# Side-chain swaps in a nanobody against a HicB-like antitoxin

The target was a HicB-like antitoxin domain-containing protein from Terriglobia.

Target sequence: MEHYQALFEPDRKAGGYVVTFPDFGYGVTQGETDEEAMDMAQDLLMLTIGDYIREGKQLPAPSRRRRAKFRCVLLPALQSAKVDLYTAFLAAGLKKAEFARRIGIPKTHIERLFSLRHHSRLDQIEAALRVLGKRLHVEVRPAA

Starting nanobody, numbered sequentially rather than by an antibody scheme: EVQLVESGGGLVQAGGSLRLSCVASGIDIEKSLHAWYRQPPGNERDWVATIRKERTRYADSVKGRFTVSRDNAKNTLYLQMNSLEPEDTATYYCWDSRDRIWGQGTLVTVSS

However plausible they seem, the structures and binding effects described here were computed, not measured.

## CDR2 and the target's strands

The first candidate swapped R to S at position 52, in CDR2, where arginine had touched target Q30 and formed a salt bridge with target E36. The swap was predicted to weaken binding, so the starting design remained the baseline. The variant could not be placed reliably on the target, though serine was probably too short to replace those contacts.

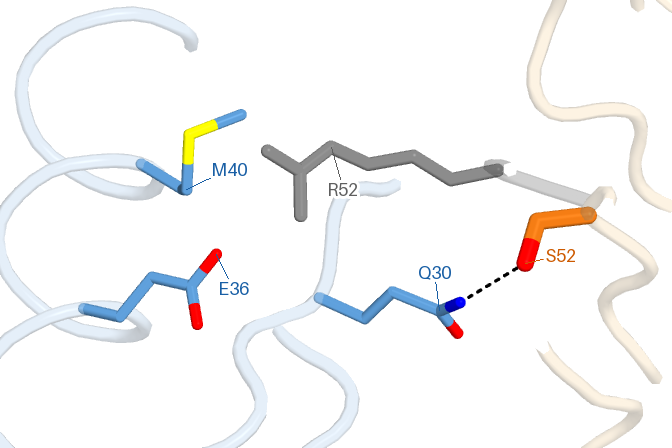
R to S at position 52, with the old side chain in gray, the new one in orange and target Q30, E36 and M40 in blue. Here and below, any dashes link polar atoms that lie close in one sampled model; the text goes by what most predictions agree on, which may be fewer bonds.

Next came R to K at position 57, also in CDR2. Arginine had formed salt bridges with target D11 and E32, hydrogen-bonded to the backbone of target G15 and rested against target V18 and Q30. Lysine was predicted to strengthen binding and entered the baseline. It kept these interactions and added contact with target Y17, suggesting that a slimmer positive side chain fitted better between the acidic residues.

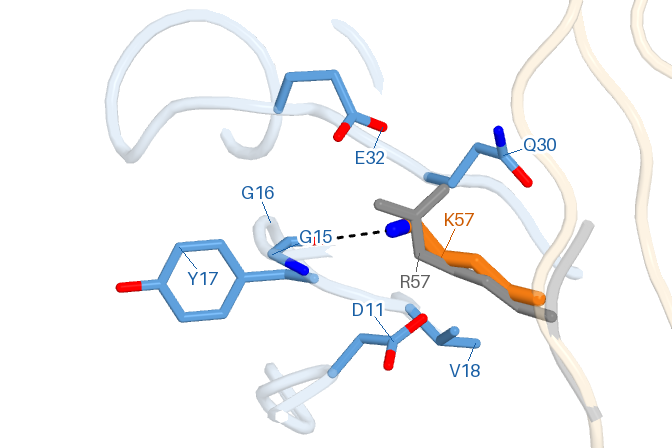
R to K at position 57, among target D11, G15, Y17, V18, Q30 and E32.

A swap of T to I at position 50 replaced a CDR2 threonine that had touched target V28 and hydrogen-bonded to target Q30. Predicted binding strengthened, and I50 was carried forward. Isoleucine lay against both V18 and V28 of the target. Covering these valines apparently outweighed losing the hydrogen bond, along with the contacts that binder L33, R52 and R55 had made with target Q30.

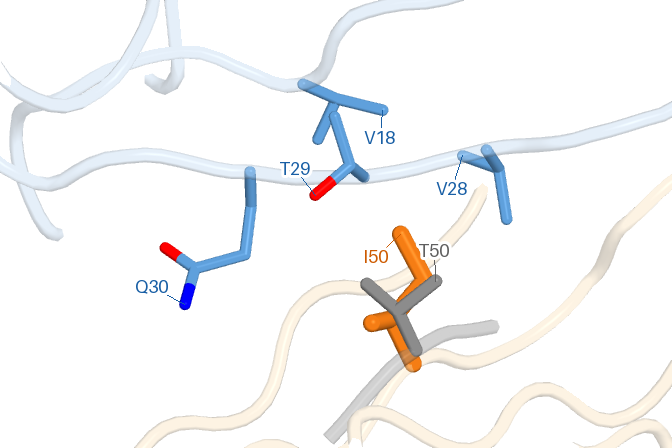
T to I at position 50, beside target V18, V28 and Q30.

The next candidate carried K to Y at position 57, where lysine had paired with target D11 and E32 and contacted target G15, Y17, V18 and Q30. This was predicted to weaken binding greatly, and K57 stayed. Tyrosine kept the backbone hydrogen bond to target G15, added one to Q30 and reached A14, but lost the salt bridges and the Y17 contact. New neutral contacts seemed a poor substitute for a positive charge here.

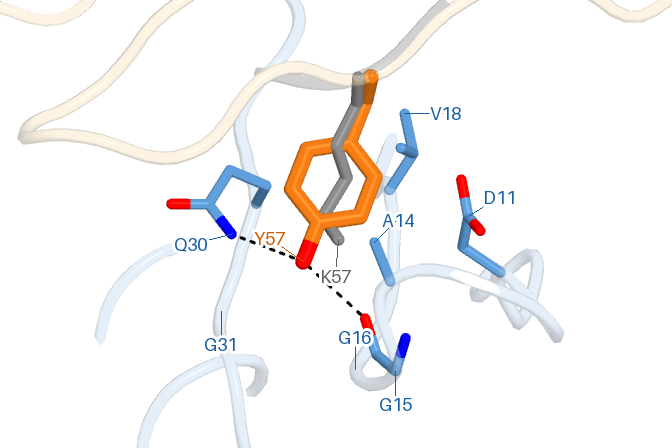
K to Y at position 57, with target D11, A14, G15, V18 and Q30.

Swapping R to G at position 55 removed a CDR2 side chain that had leaned on target E32 and formed a salt bridge with it. Much weaker binding was predicted, and the swap was dropped. Glycine only grazed target Q30 and E32. Binder R52 gained a hydrogen bond to target Q30, and binder K63 a salt bridge to target D11, but these apparently could not offset the missing charge pair and a possibly looser loop.

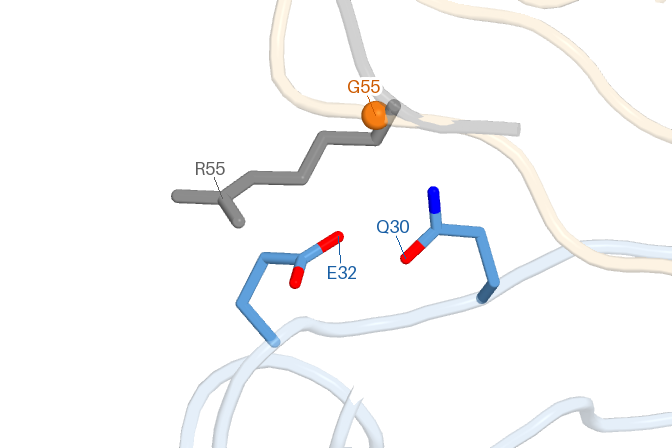
R to G at position 55, near target Q30 and E32.

## CDR3 and the helical surface, alongside CDR2

One candidate combined K to Y at position 57 with S to Q at position 97. Lysine had held its salt bridges to target D11 and E32, while the CDR3 serine had scarcely reached target L44 and L47. Together the swaps were predicted to weaken binding sharply, and neither was kept. Q97 touched target L44 and hydrogen-bonded to target T29, while Y57 again lacked the salt bridges. Tyrosine alone had already caused a large loss, so the effect of glutamine remained unclear.

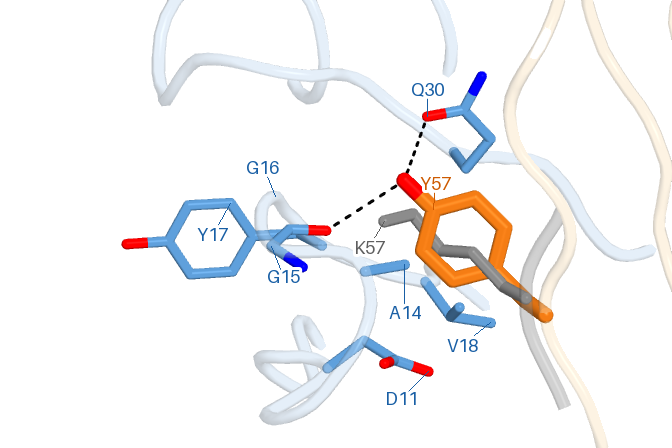
K to Y at position 57, surrounded by target D11, A14, G15, Y17, V18 and Q30.

Another paired R to Y at position 52 with R to Q at position 100. In the baseline, R52 had touched target M40 and formed a salt bridge with target E36. R100, in CDR3, had met a target helix, touching L47, hydrogen-bonding to T48 and forming a salt bridge with D51. The pair was predicted to strengthen binding, and both swaps joined the baseline.

Y52 rested on target M40, and Q100 lay against target L47, T48 and D51 with the hydrogen bond intact. Both arginines' salt bridges were gone, as was that between binder K57 and target E32, but binder K63 now paired with target D11 and binder W95 reached target L44. A closer fit to the helix may have helped, although this candidate alone could not separate the swaps.

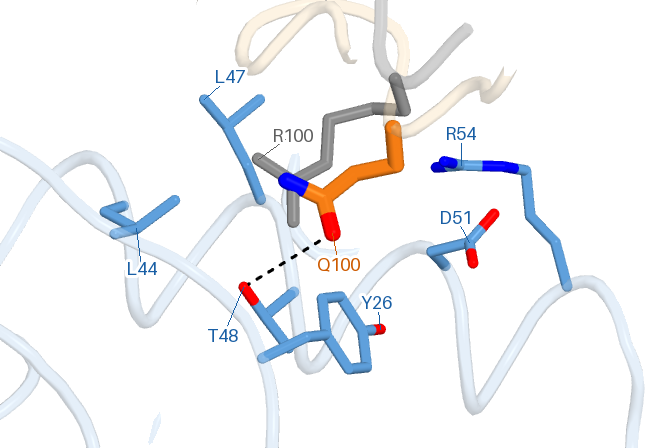
R to Q at position 100, facing target L44, L47, T48 and D51.

The swap of Q to R at position 100 then exchanged glutamine, with its contacts to target L47, T48 and D51, for the original residue, leaving Y52 in place. Binding was predicted to weaken greatly, so Q100 stayed. Arginine regained the salt bridge to target D51 and kept the hydrogen bond to T48, but no longer nestled against that threonine. Binder K57 also switched its salt bridge from target D11 to E32. This isolated a benefit of glutamine alongside Y52, perhaps because the longer arginine shifted how the nanobody sat.

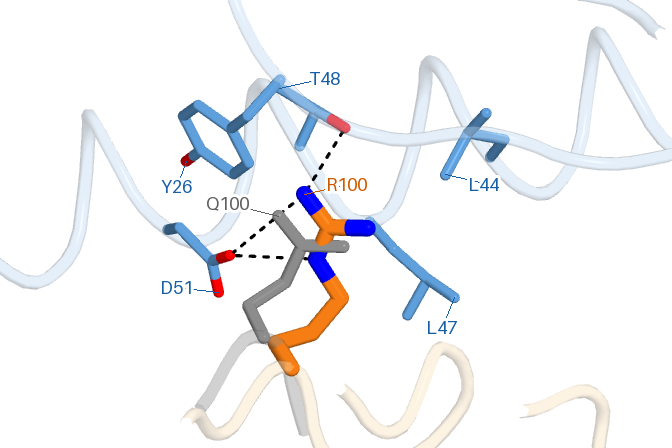
Q to R at position 100, with target Y26, L47, T48 and D51.

With Q to H at position 100, a ring replaced the glutamine that had lain along target L47, T48 and D51. The prediction was for weaker binding, and the baseline stood. Histidine preserved those contacts, including the hydrogen bond to target T48, and also touched target Y26. The contacts did not explain the loss.

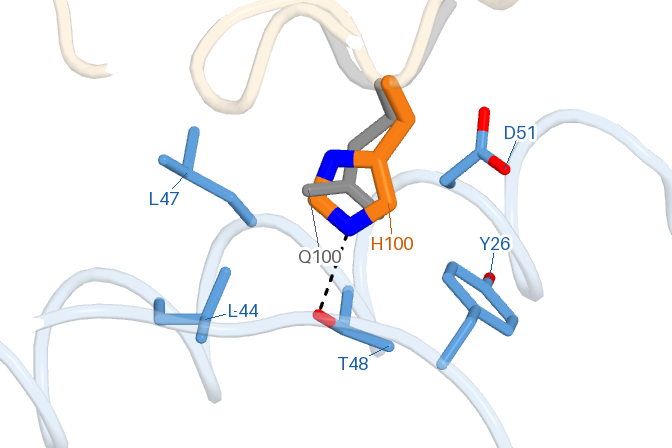
Q to H at position 100, beside target Y26, L47, T48 and D51.

The following candidate swapped S to D at position 97, where serine had only brushed target L44 and L47. Aspartate was predicted to weaken binding severely and was not kept. No dependable model of the complex emerged, but burying a negative charge beside leucines would probably have been costly.

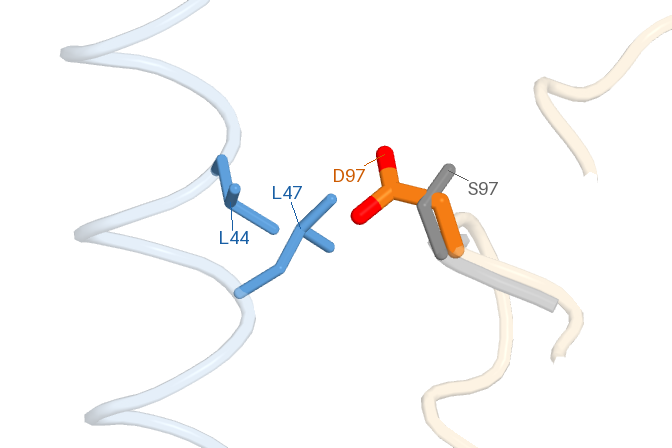
S to D at position 97, overlaid on the baseline's pose near target L44 and L47.

## Around target V28

A swap of I to F at position 50 enlarged the side chain that had covered target V18 and V28. It was predicted to weaken binding greatly, and I50 remained. Phenylalanine still touched both valines, while binder K57 lost contact with target Q30. The patch seemed to suit a moderately sized hydrophobic residue, with too little room for a rigid ring.

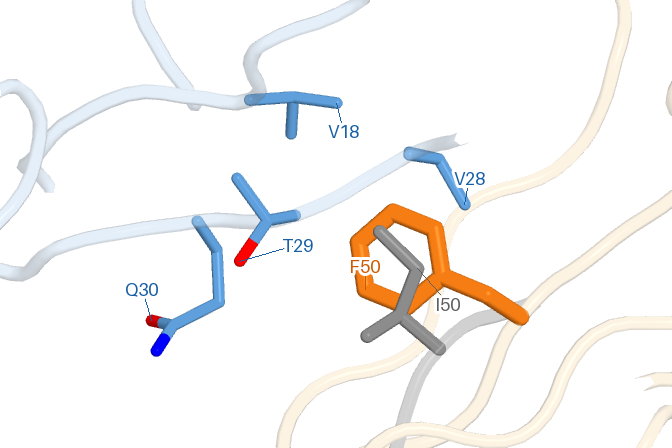
I to F at position 50, against target V18, V28 and Q30.

Next, Y to P at position 52 came with W to Y at position 95. Y52 had touched target M40, and the CDR3 tryptophan had spanned target Y26, G27, V28 and L44. Predicted binding weakened sharply, and both swaps were discarded. The variant had no trustworthy placement. Proline may have distorted CDR2, or the smaller ring at 95 may have covered too little surface, but neither effect was isolated.

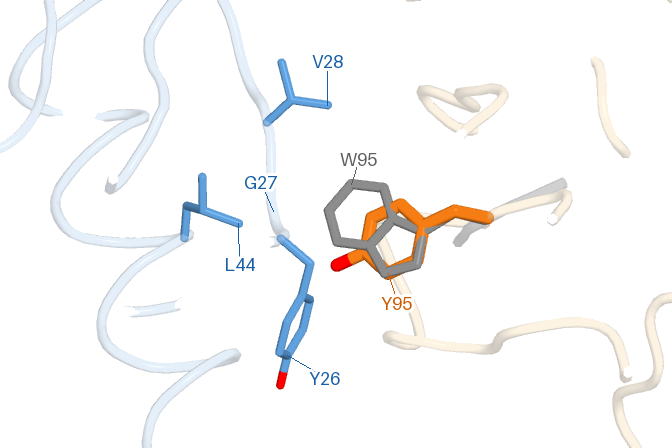
W to Y at position 95, with target Y26, G27, V28 and L44.

Another candidate joined W to I at position 95 with Q to E at position 100. Tryptophan had stretched from target Y26, G27 and V28 to L44, and glutamine had contacted target L47, T48 and D51. The combination was predicted to weaken binding greatly, leaving the baseline unchanged. Its bound arrangement was uncertain. Losing the broad ring and placing an acid near target D51 were both plausible causes.

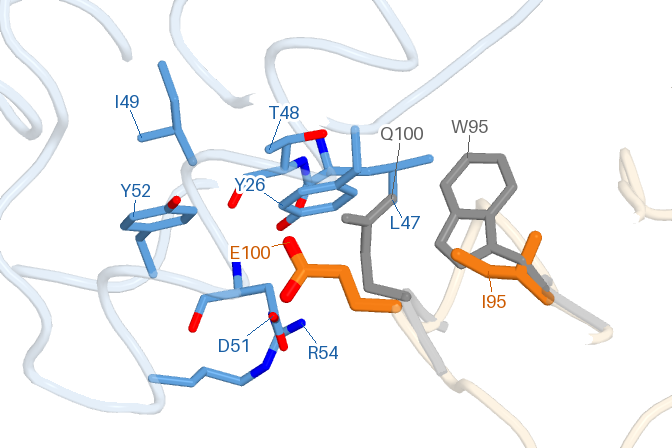
W to I at position 95 and Q to E at position 100, overlaid on the baseline's pose near target Y26, L47, T48 and D51.

## The acidic patches and their neighbors

The swap of R to G at position 55 recurred, now in a baseline where arginine formed salt bridges with both E32 and E36 of the target. Binding was again predicted to weaken greatly, and R55 was retained. This time the complex could not be modelled with confidence. Large losses in both backgrounds suggested that the acidic patch needed arginine's reach and charge, though glycine's flexibility may also have mattered.

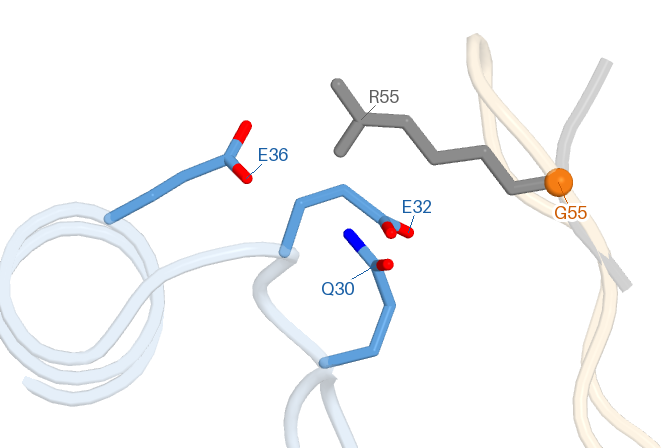
R to G at position 55, overlaid on the baseline's pose beside target Q30, E32 and E36.

Swapping Q to L at position 100 removed the amide of a residue that had hydrogen-bonded to target T48 and touched target L47 and D51. Predicted binding was essentially unchanged, and the baseline kept Q100. Leucine touched target L47 and D51 without the hydrogen bond, and binder K57 regained its salt bridge to target E32. An uncharged, nonaromatic side chain of about this size seemed to matter more than the bond to T48.

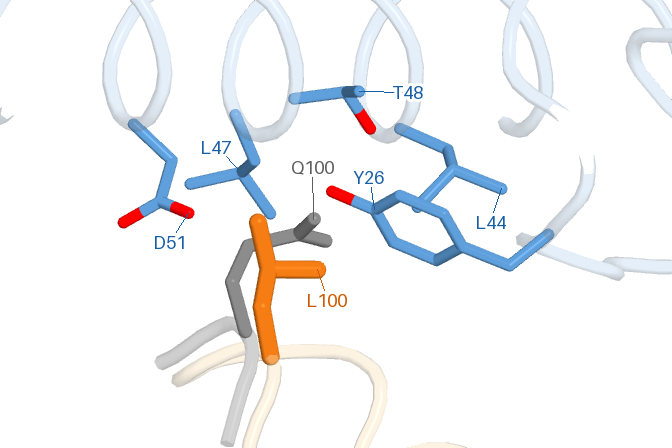
Q to L at position 100, facing target L47, T48 and D51.

A further candidate combined I to T at position 50 with K to Y at position 57. Isoleucine had covered target V18 and V28, while lysine had paired with target D11 and contacted target G15, V18 and Q30. These swaps were predicted to weaken binding severely and were set aside. No reliable structure resulted, but each new residue had fared worse in a single-swap comparison, so lost hydrophobic cover and lost charge probably both contributed.

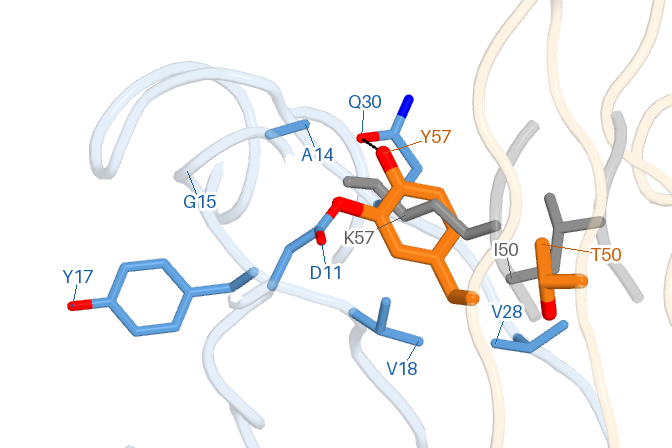
I to T at position 50 and K to Y at position 57, with target D11, G15, V18, V28 and Q30.

The swap of Y to S at position 52 was tried with R to I at position 98. Tyrosine had rested on target M40, whereas the CDR3 arginine had made only glancing contact with target L47. The pair was predicted to weaken binding and was not adopted. S52 merely skimmed target Q30, and I98 stayed at the fringe of target L47. Losing the M40 contact was a likely cause, though the swaps were not separated.

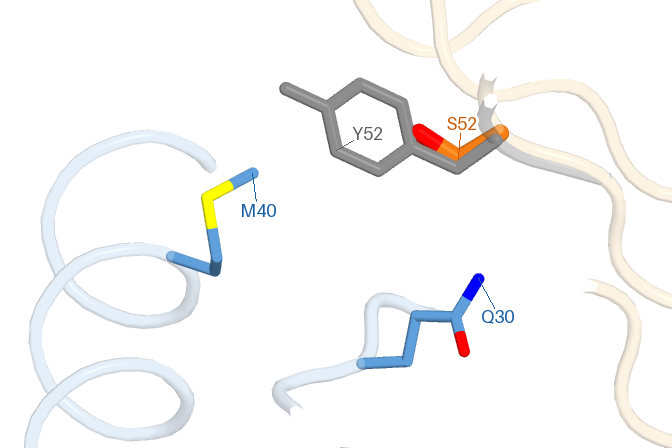
Y to S at position 52, near target Q30 and M40.

## The whole interface

The best design carried T to I at position 50, R to Y at position 52, R to K at position 57 and R to Q at position 100. Together these were predicted to strengthen binding greatly over the start, with a confidently modelled interface.

Final sequence: EVQLVESGGGLVQAGGSLRLSCVASGIDIEKSLHAWYRQPPGNERDWVAIIYKERTKYADSVKGRFTVSRDNAKNTLYLQMNSLEPEDTATYYCWDSRDQIWGQGTLVTVSS

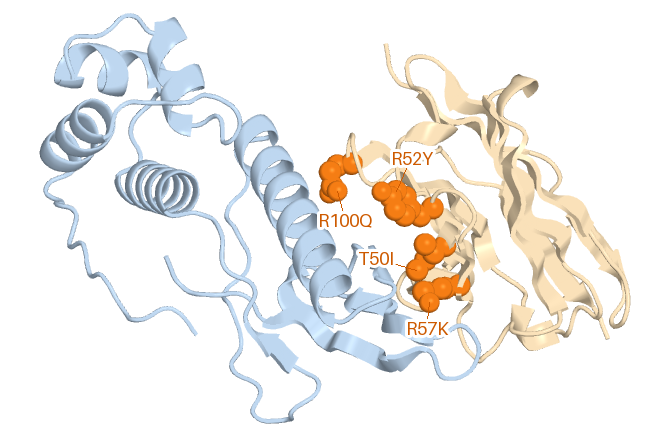
The final complex, with the target in pale blue, the binder in pale orange and the side chains that differ from the start as orange spheres.

The predictions favored a binder that covered target V18 and V28 with hydrophobic side chains. Isoleucine at position 50 did so beside framework W47, and was preferred to both polar threonine and bulky phenylalanine. Binder Y37, W95 and W102 added aromatic cover over target Y26 to V28, although none was tested alone.

Facing target D11, E32 and E36, the predictions favored positive charge, with lysine at binder position 57 and arginine at 55. Position 100 instead suited a medium-sized neutral residue, glutamine or leucine, even though arginine could form a salt bridge there. Position 52 appeared to need a side chain long enough to reach the helix at target E36 or M40, with no evidence that tyrosine itself beat arginine.

The residues to avoid, by these predictions, were serine at 52, glycine at 55, tyrosine at 57, aspartate at 97, and arginine or histidine at 100. Proline at 52, smaller residues at 95 and glutamate at 100 were also suspect, but only on the evidence of paired swaps.